A binder for this site on FMN-dependent NADH:quinone oxidoreductase faces a mixed chemical problem. Helices, strands and loops present aliphatic and aromatic side chains alongside charged groups and exposed backbone, so covering the nonpolar surface risks stripping water from polar atoms nearby. None of the binders described here has been made or assayed; their structures and binding effects are all computed.

The target sequence is: MKILQVNSSARNFANGVGSVSSQLAGELVARLRDGEPTASVVVRDLARTPHPVLDEAALQALFTPADQRTPAQAERVALDDALIAEIQAADVVVIAAPMFNFGITAQLKNWIDAIARAKVTFQYTANGPEGLLKGKRVHVVLTRGGVYRDQASDNQVPYLRQVLGFLGMTDVEFIYAERQGMGPEASAQGVAEAREQIAALLQLGTATA

The starting design, a 77-residue helical minibinder, is: GPSYLANLTPEEREIAKEKAVERGNDMMNGYPDLQGSLAKFQQFYQYIKELQRDEPDMSQEEFEAKLDEFLEKLRKQ

The two are predicted to dock like this:
Amino acid sequence: MKILQVNSSARNFANGVGSVSSQLAGELVARLRDGEPTASVVVRDLARTPHPVLDEAALQALFTPADQRTPAQAERVALDDALIAEIQAADVVVIAAPMFNFGITAQLKNWIDAIARAKVTFQYTANGPEGLLKGKRVHVVLTRGGVYRDQASDNQVPYLRQVLGFLGMTDVEFIYAERQGMGPEASAQGVAEAREQIAALLQLGTATA
Amino acid sequence: GPSYLANLTPEEREIAKEKAVERGNDMMNGYPDLQGSLAKFQQFYQYIKELQRDEPDMSQEEFEAKLDEFLEKLRKQ
């Protein structure tokens, strides 16, 4: 089992301090590894190793045939290729996705833009579009200062379902750690609820195996 | 007499549709915009329908040349 963990918080997580979404994603990954001794983990930490924005130069590089690219264009495409290779290889994807300004972070959007590639991660068939990132189980660890679960104001969940689904990732489960900005007791309860969701998800997986 | 498209059996028509889809995917190779590629494929399919309706006597070579010309225009948008 190959696990890809994507940390998209603007904050680092080190020594038990920092991003709650990265902390909980790491806890889920550790538990997945405990259940699968041969599992390998790749961590893509977008806070520490930010990915460049999709700009005009990047578009030109992507549209240039590979045998006609300049060295600079080939280098830019290789950065995106590394992200695509990581997710193509993964059986399980764990995304740490904190809410920033009611949506996903710019860091996560740059990652999404880099993995969207016609004829590589999606294509068109006679019956419509087809995502090529198939057979993957996706867990998204959502953190938010307030409470947004199942409300029209949640702009993370519907966006992520749509974009991941278009790419072929239709088995997506969301883990909610809410109330992170509502004081220490509310924050601790939000984290505890997320841990209960993780435990329930792993219990279902072991029961069906 | 009937055009290339009008003379296809149901099996041949499915093969021709798959080949047209491959041409469209080749034009879009490397494109990172999900909505943009969907819109371009919709325009491409509409164009194929228009050729079938308006140019029924077209040869296979002329049909494929018109598809390539249209796809090149879409790529430059």

Each mutant is compared with its parent, the best design up to that point.

## Y31L

According to the prediction, Y31L binds far worse than the parent. In the binder's loop, Tyr31 rests against target Phe63 and shares a backbone hydrogen bond with target Ala118. The mutant cannot be placed reliably. Since leucine retains the backbone groups, loss of aromatic packing is the likelier cause.

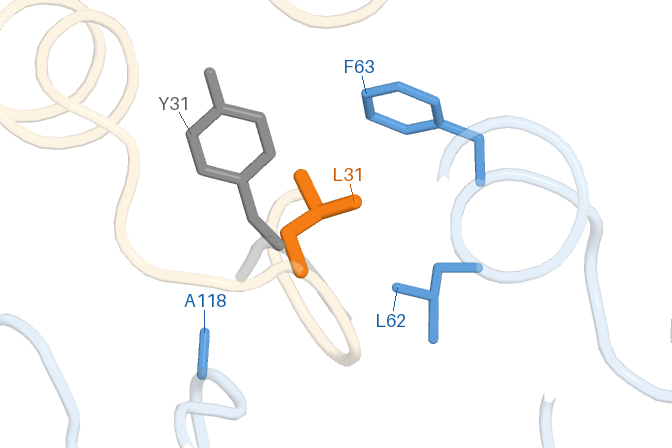
Y31L near target Leu62, Phe63 and Ala118, with the old side chain gray, the new one orange and target residues blue. Here and below, any dashes link polar atoms that lie close in one sampled model; the description keeps to bonds found in a majority of the models.

## N29D and L34I

The N29D/L34I mutant is predicted to bind more strongly than the parent. Binder loop residue Asp29 keeps asparagine's contact with target Lys119 and adds a salt bridge. In helix 2, Ile34 still touches target Ala116, Phe122 and Phe166, loses Leu167, and hydrogen-bonds through its backbone to Tyr124. This comparison cannot apportion the credit, and both replacements are carried forward.

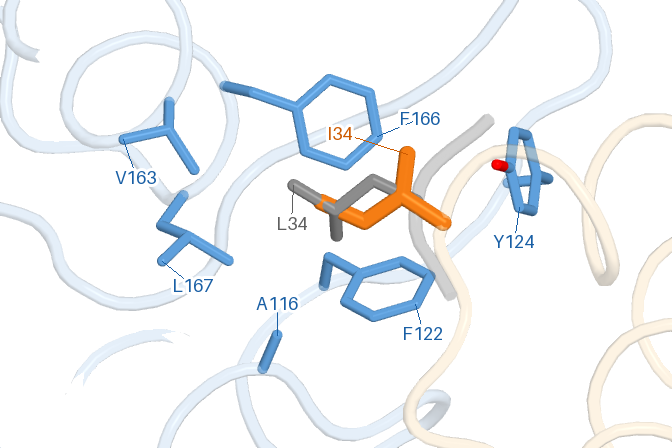
L34I among target Ala116, Phe122, Tyr124, Phe166 and Leu167.

## M28W and D29E

With M28W and D29E, the binder is expected to hold the target less firmly. Met28 in helix 1 lies against target Tyr124, whereas the bulkier tryptophan only grazes target Ala118. Glu29 preserves the salt bridge, so suspicion falls on tryptophan, although this pair alone cannot establish that.

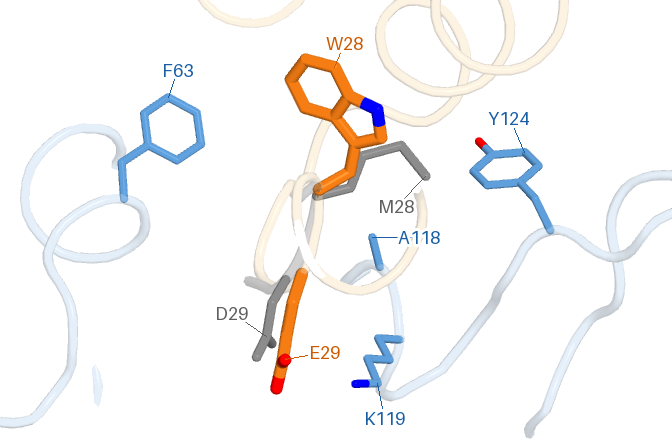
M28W and D29E with target Phe63, Ala118, Lys119 and Tyr124.

## D29Y

D29Y underperforms the parent in the calculation. Tyrosine touches target Lys119 and Val120 but cannot form aspartate's salt bridge. The added contact apparently does not repay the removal of a negative charge beside the lysine.

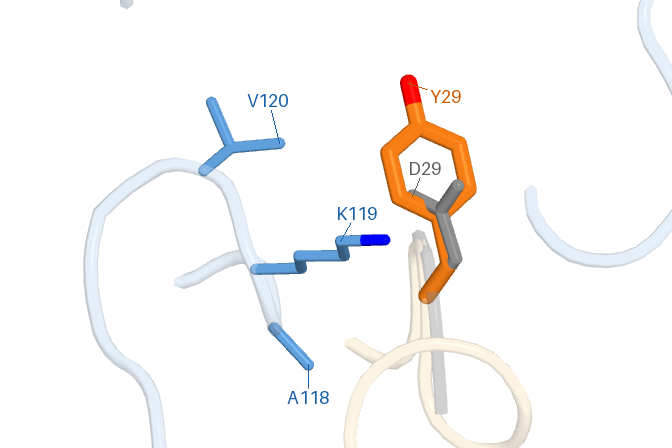
D29Y beside target Ala118, Lys119 and Val120.

## N25Y

The prediction has N25Y binding far worse than the parent. Asn25 in helix 1 hydrogen-bonds to the backbone of target Tyr124, a strand residue. No dependable complex emerges for the mutant, probably because a long, rigid ring cannot reproduce the small amide's bonding geometry.

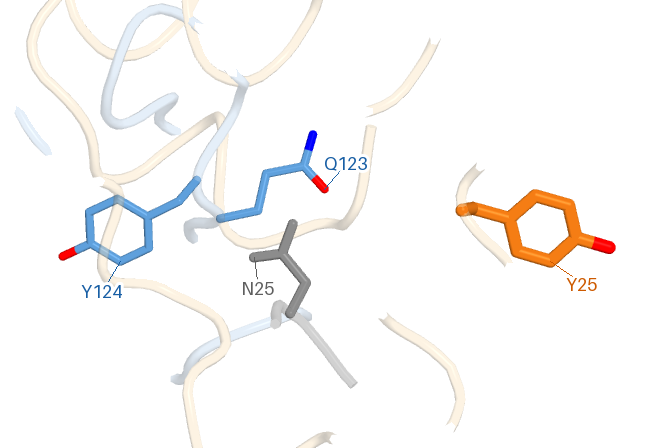
N25Y laid onto the parent's pose, near target Gln123 and Tyr124.

## V21K and R75E

The V21K/R75E mutant is computed to bind much more weakly than the parent. Val21 in helix 1 contacts target Thr125 and Ala126, while Arg75 in helix 3 lies against target Phe63 and hydrogen-bonds to its backbone. The mutant's placement is uncertain. Either replacement could be responsible: lysine brings charge to a packing position, and glutamate lacks arginine's hydrogen-bond donors.

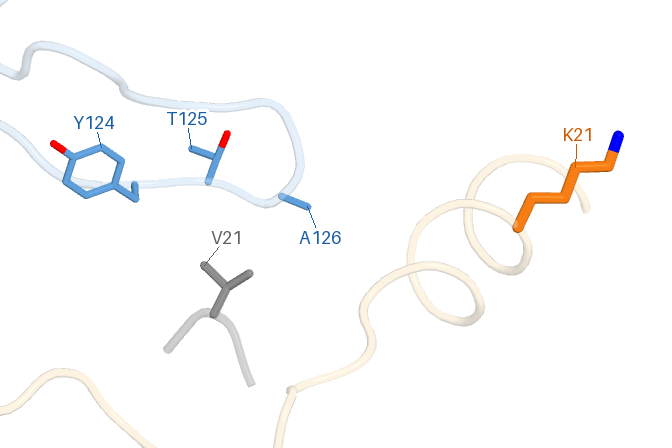
V21K superimposed on the parent's pose, beside target Tyr124, Thr125 and Ala126.

## D29E

With D29E alone, the modelled binder holds the target about as firmly as the parent. Glutamate keeps both the contact and the salt bridge with target Lys119, suggesting that charge matters more than length here. This also implicates Trp28 in the earlier M28W/D29E result. The parent retains Asp29.

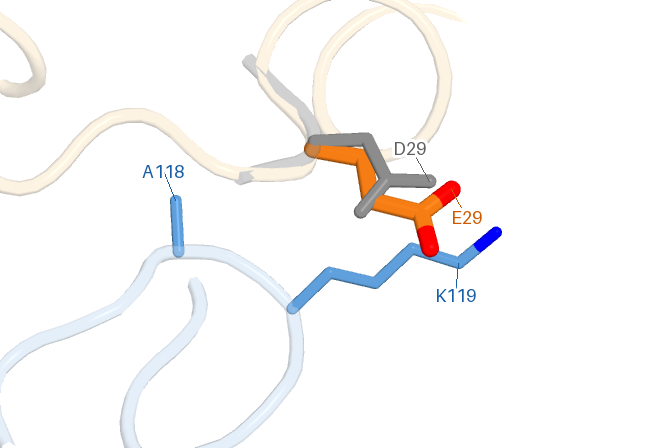
D29E next to target Ala118 and Lys119.

## V21L and R75M

The pair V21L and R75M falls below the parent in predicted binding. Leu21 touches target Ala126 but loses valine's contact with Thr125, and Met75 gives up both interactions with target Phe63. Binder Pro32 now reaches that phenylalanine, while binder Asp29 loses its salt bridge. The effects of the two replacements cannot be separated.

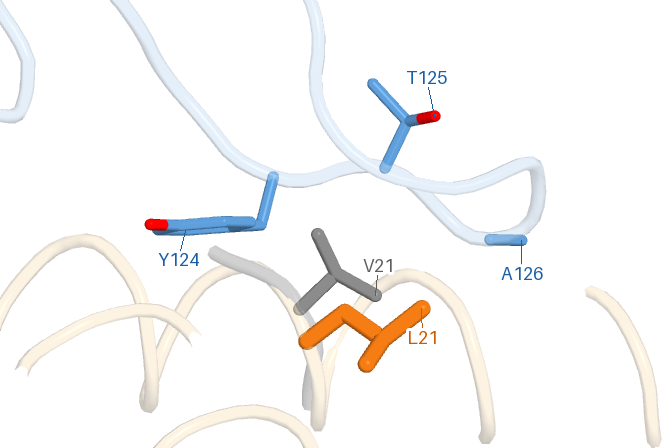
V21L near target Tyr124, Thr125 and Ala126.

## R75Y

According to the prediction, R75Y binds worse than the parent. The mutant's bound arrangement is unresolved, but tyrosine plausibly cannot match the flexible arginine in both packing against target Phe63 and reaching its backbone.

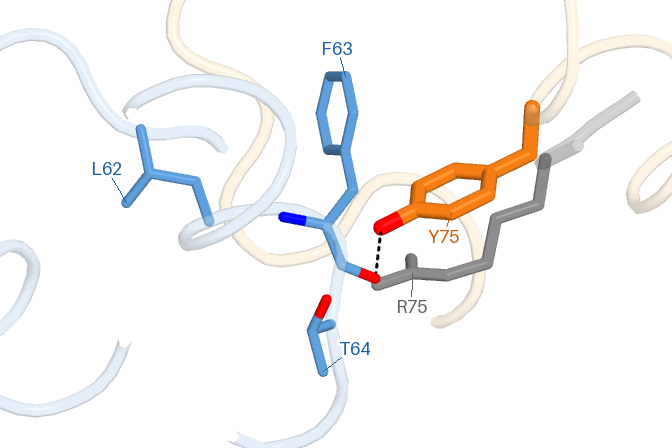
R75Y with target Leu62, Phe63 and Thr64.

## N25L

The N25L mutant is expected to bind far more weakly than the parent. Leucine is close to asparagine in size, yet its side chain cannot hydrogen-bond to the backbone of target Tyr124, and no trustworthy pose results. Bulk alone therefore seems insufficient to explain this position's sensitivity.

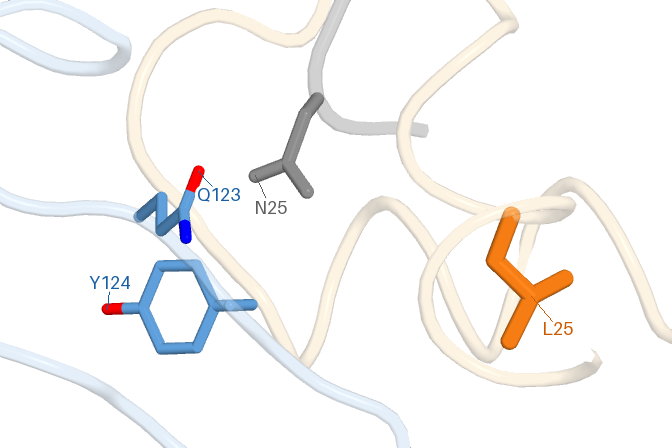
N25L overlaid on the parent's pose, beside target Gln123 and Tyr124.

## K17I

With K17I, the binder is predicted to hold the target about as firmly as before. Lys17 in helix 1 touches target Ala126; isoleucine makes no lasting contact, and binder Tyr45 packs against the alanine instead. The position appears peripheral, and Lys17 stays.

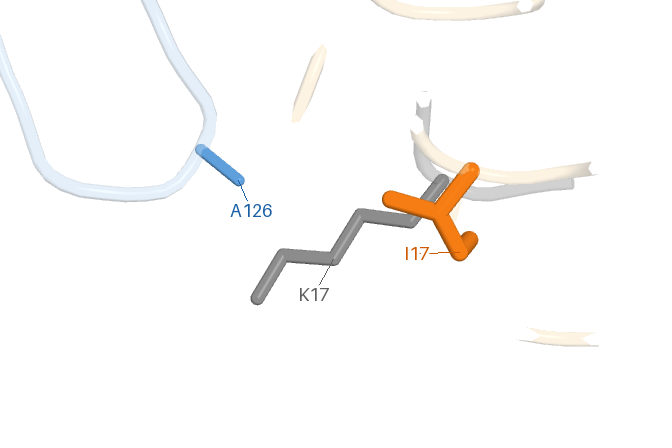
K17I near target Ala126.

## N25V

N25V falls far short of the parent in computed binding. Valine also removes the amide that bonds to the backbone of target Tyr124, and the complex is again poorly defined. Tyrosine, leucine and valine all fare badly despite their different sizes, pointing to the hydrogen bond as their common loss.

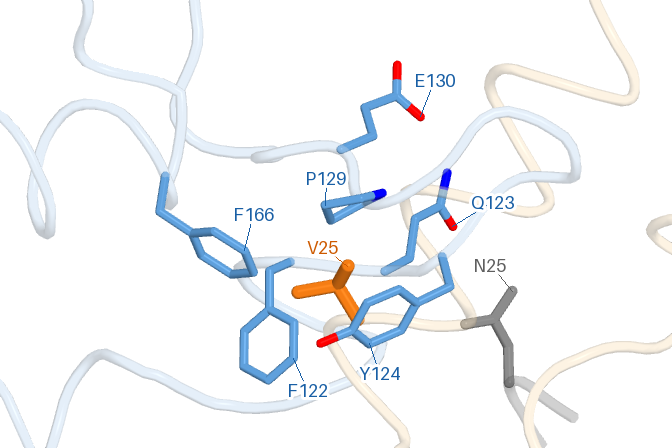
N25V laid onto the parent's pose, with target Phe122, Gln123, Tyr124 and Pro129.

## L38R

By the prediction, L38R binds much as the parent does. Leu38 in helix 2 rests on target Tyr124; arginine keeps that contact and adds a hydrogen bond from its own backbone. Its aliphatic stem may stand in for leucine while the charge stays solvated. Leu38 is retained.

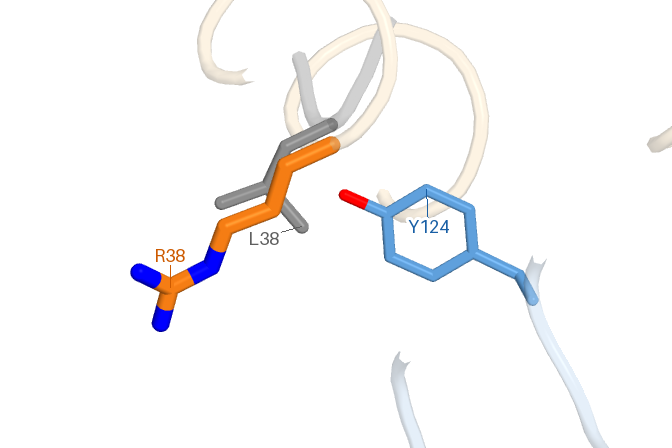
L38R beside target Tyr124.

## I34L

The I34L mutant, which restores the starting residue, is computed to bind more strongly than the parent. Leucine keeps target Ala116, Phe122 and Phe166 and regains Leu167, though the hydrogen bond to Tyr124 disappears. Branching farther from the backbone probably suits this hydrophobic pocket.

Elsewhere, binder Val21 gains target Tyr124 as binder Met28 loses it, binder Pro32 gains target Phe63, and binder Leu38 moves from target Tyr124 to target Pro129. Leu34 is carried forward. The new parent differs from the start only by N29D, which credits aspartate with a benefit, although its salt bridge is absent from this model.

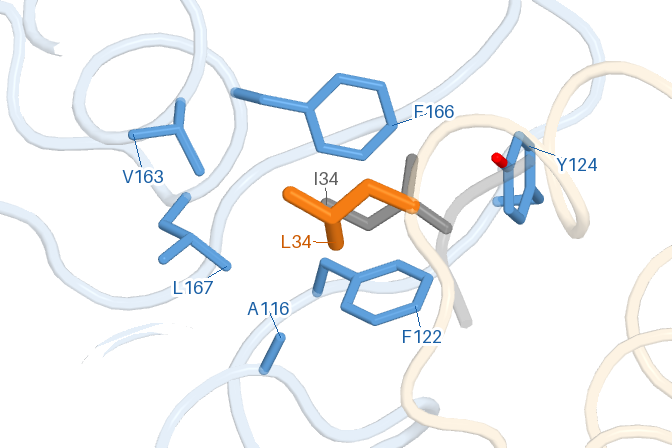
I34L among target Ala116, Phe122, Val163, Phe166 and Leu167.

## E18Q

With E18Q, the binder is expected to hold the target less firmly. Neither residue at this helix 1 position contacts the target consistently. Binder Val21 loses target Tyr124, and binder Leu38 shifts back to it from target Pro129, but these contacts do not clearly explain the decline.

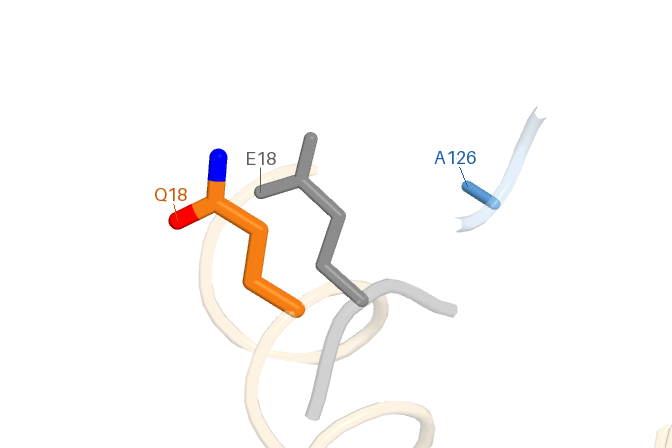
E18Q with target Ala126.

## G24F

G24F far outperforms the parent in the prediction. Gly24 in helix 1 makes no persistent contact, whereas phenylalanine packs against target Tyr124, probably filling vacant space. Replacing glycine may also stabilize the helix. The backbone of binder Ser37 gains a hydrogen bond to that tyrosine and binder Phe41 reaches target Gly128, while binder Tyr45 loses its bond to the backbone of target Thr125. Phe24 is carried forward.

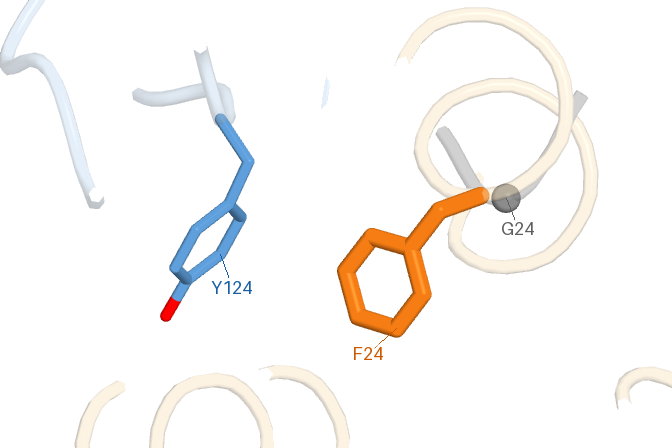
G24F beside target Tyr124.

## F24D

According to the prediction, F24D binds far worse than the parent. The ring that met target Tyr124 is gone, and no convincing pose remains. A short carboxylate offers little nonpolar surface and would presumably be costly to bury here.

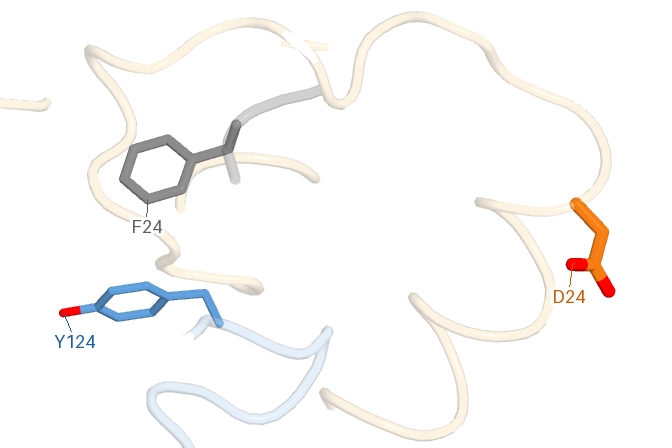
F24D superimposed on the parent's pose, near target Tyr124.

## The resulting design and its interface

The best design carries G24F and N29D and is predicted to bind far better than the start, with a confidently modelled interface. Its sequence is: GPSYLANLTPEEREIAKEKAVERFNDMMDGYPDLQGSLAKFQQFYQYIKELQRDEPDMSQEEFEAKLDEFLEKLRKQ

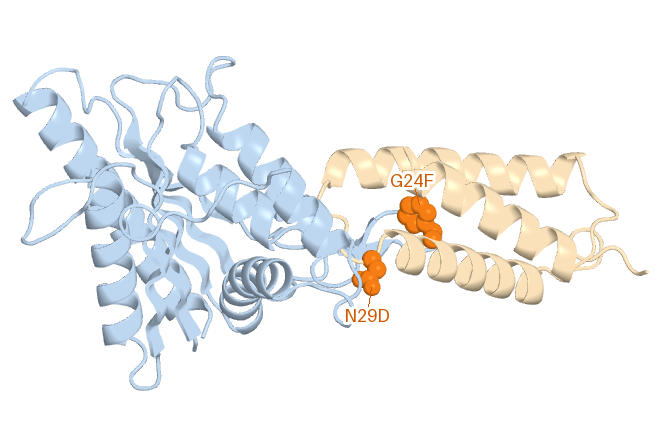
The whole final complex, with the target pale blue, the binder pale orange and side chains that differ from the start as orange spheres.

The predictions favor a binder that surrounds target Tyr124, here with Val21, Phe24, Ser37 and Phe41, while Asn25 hydrogen-bonds to its backbone. The strongest preferences are for an aromatic ring at binder position 24, the small amide at 25, and tyrosine at 31 against target Phe63. Leucine is preferred to isoleucine at 34, either acidic residue suits 29 beside target Lys119, and arginine is the best residue examined at 75. Binder Asp26, Gly30 and Pro32 supply a salt bridge, a backbone hydrogen bond and nonpolar packing, respectively, but their importance is untested.

Binder positions 17 and 38 tolerate isoleucine and arginine, respectively. The predictions argue against aspartate at 24, hydrophobic or aromatic replacements at 25, leucine at 31, tryptophan at 28, tyrosine at 29 or 75 and, for unclear reasons, glutamine at 18. Overall, they favor nonpolar surface against the target's rings, provided its exposed backbone keeps its polar partners.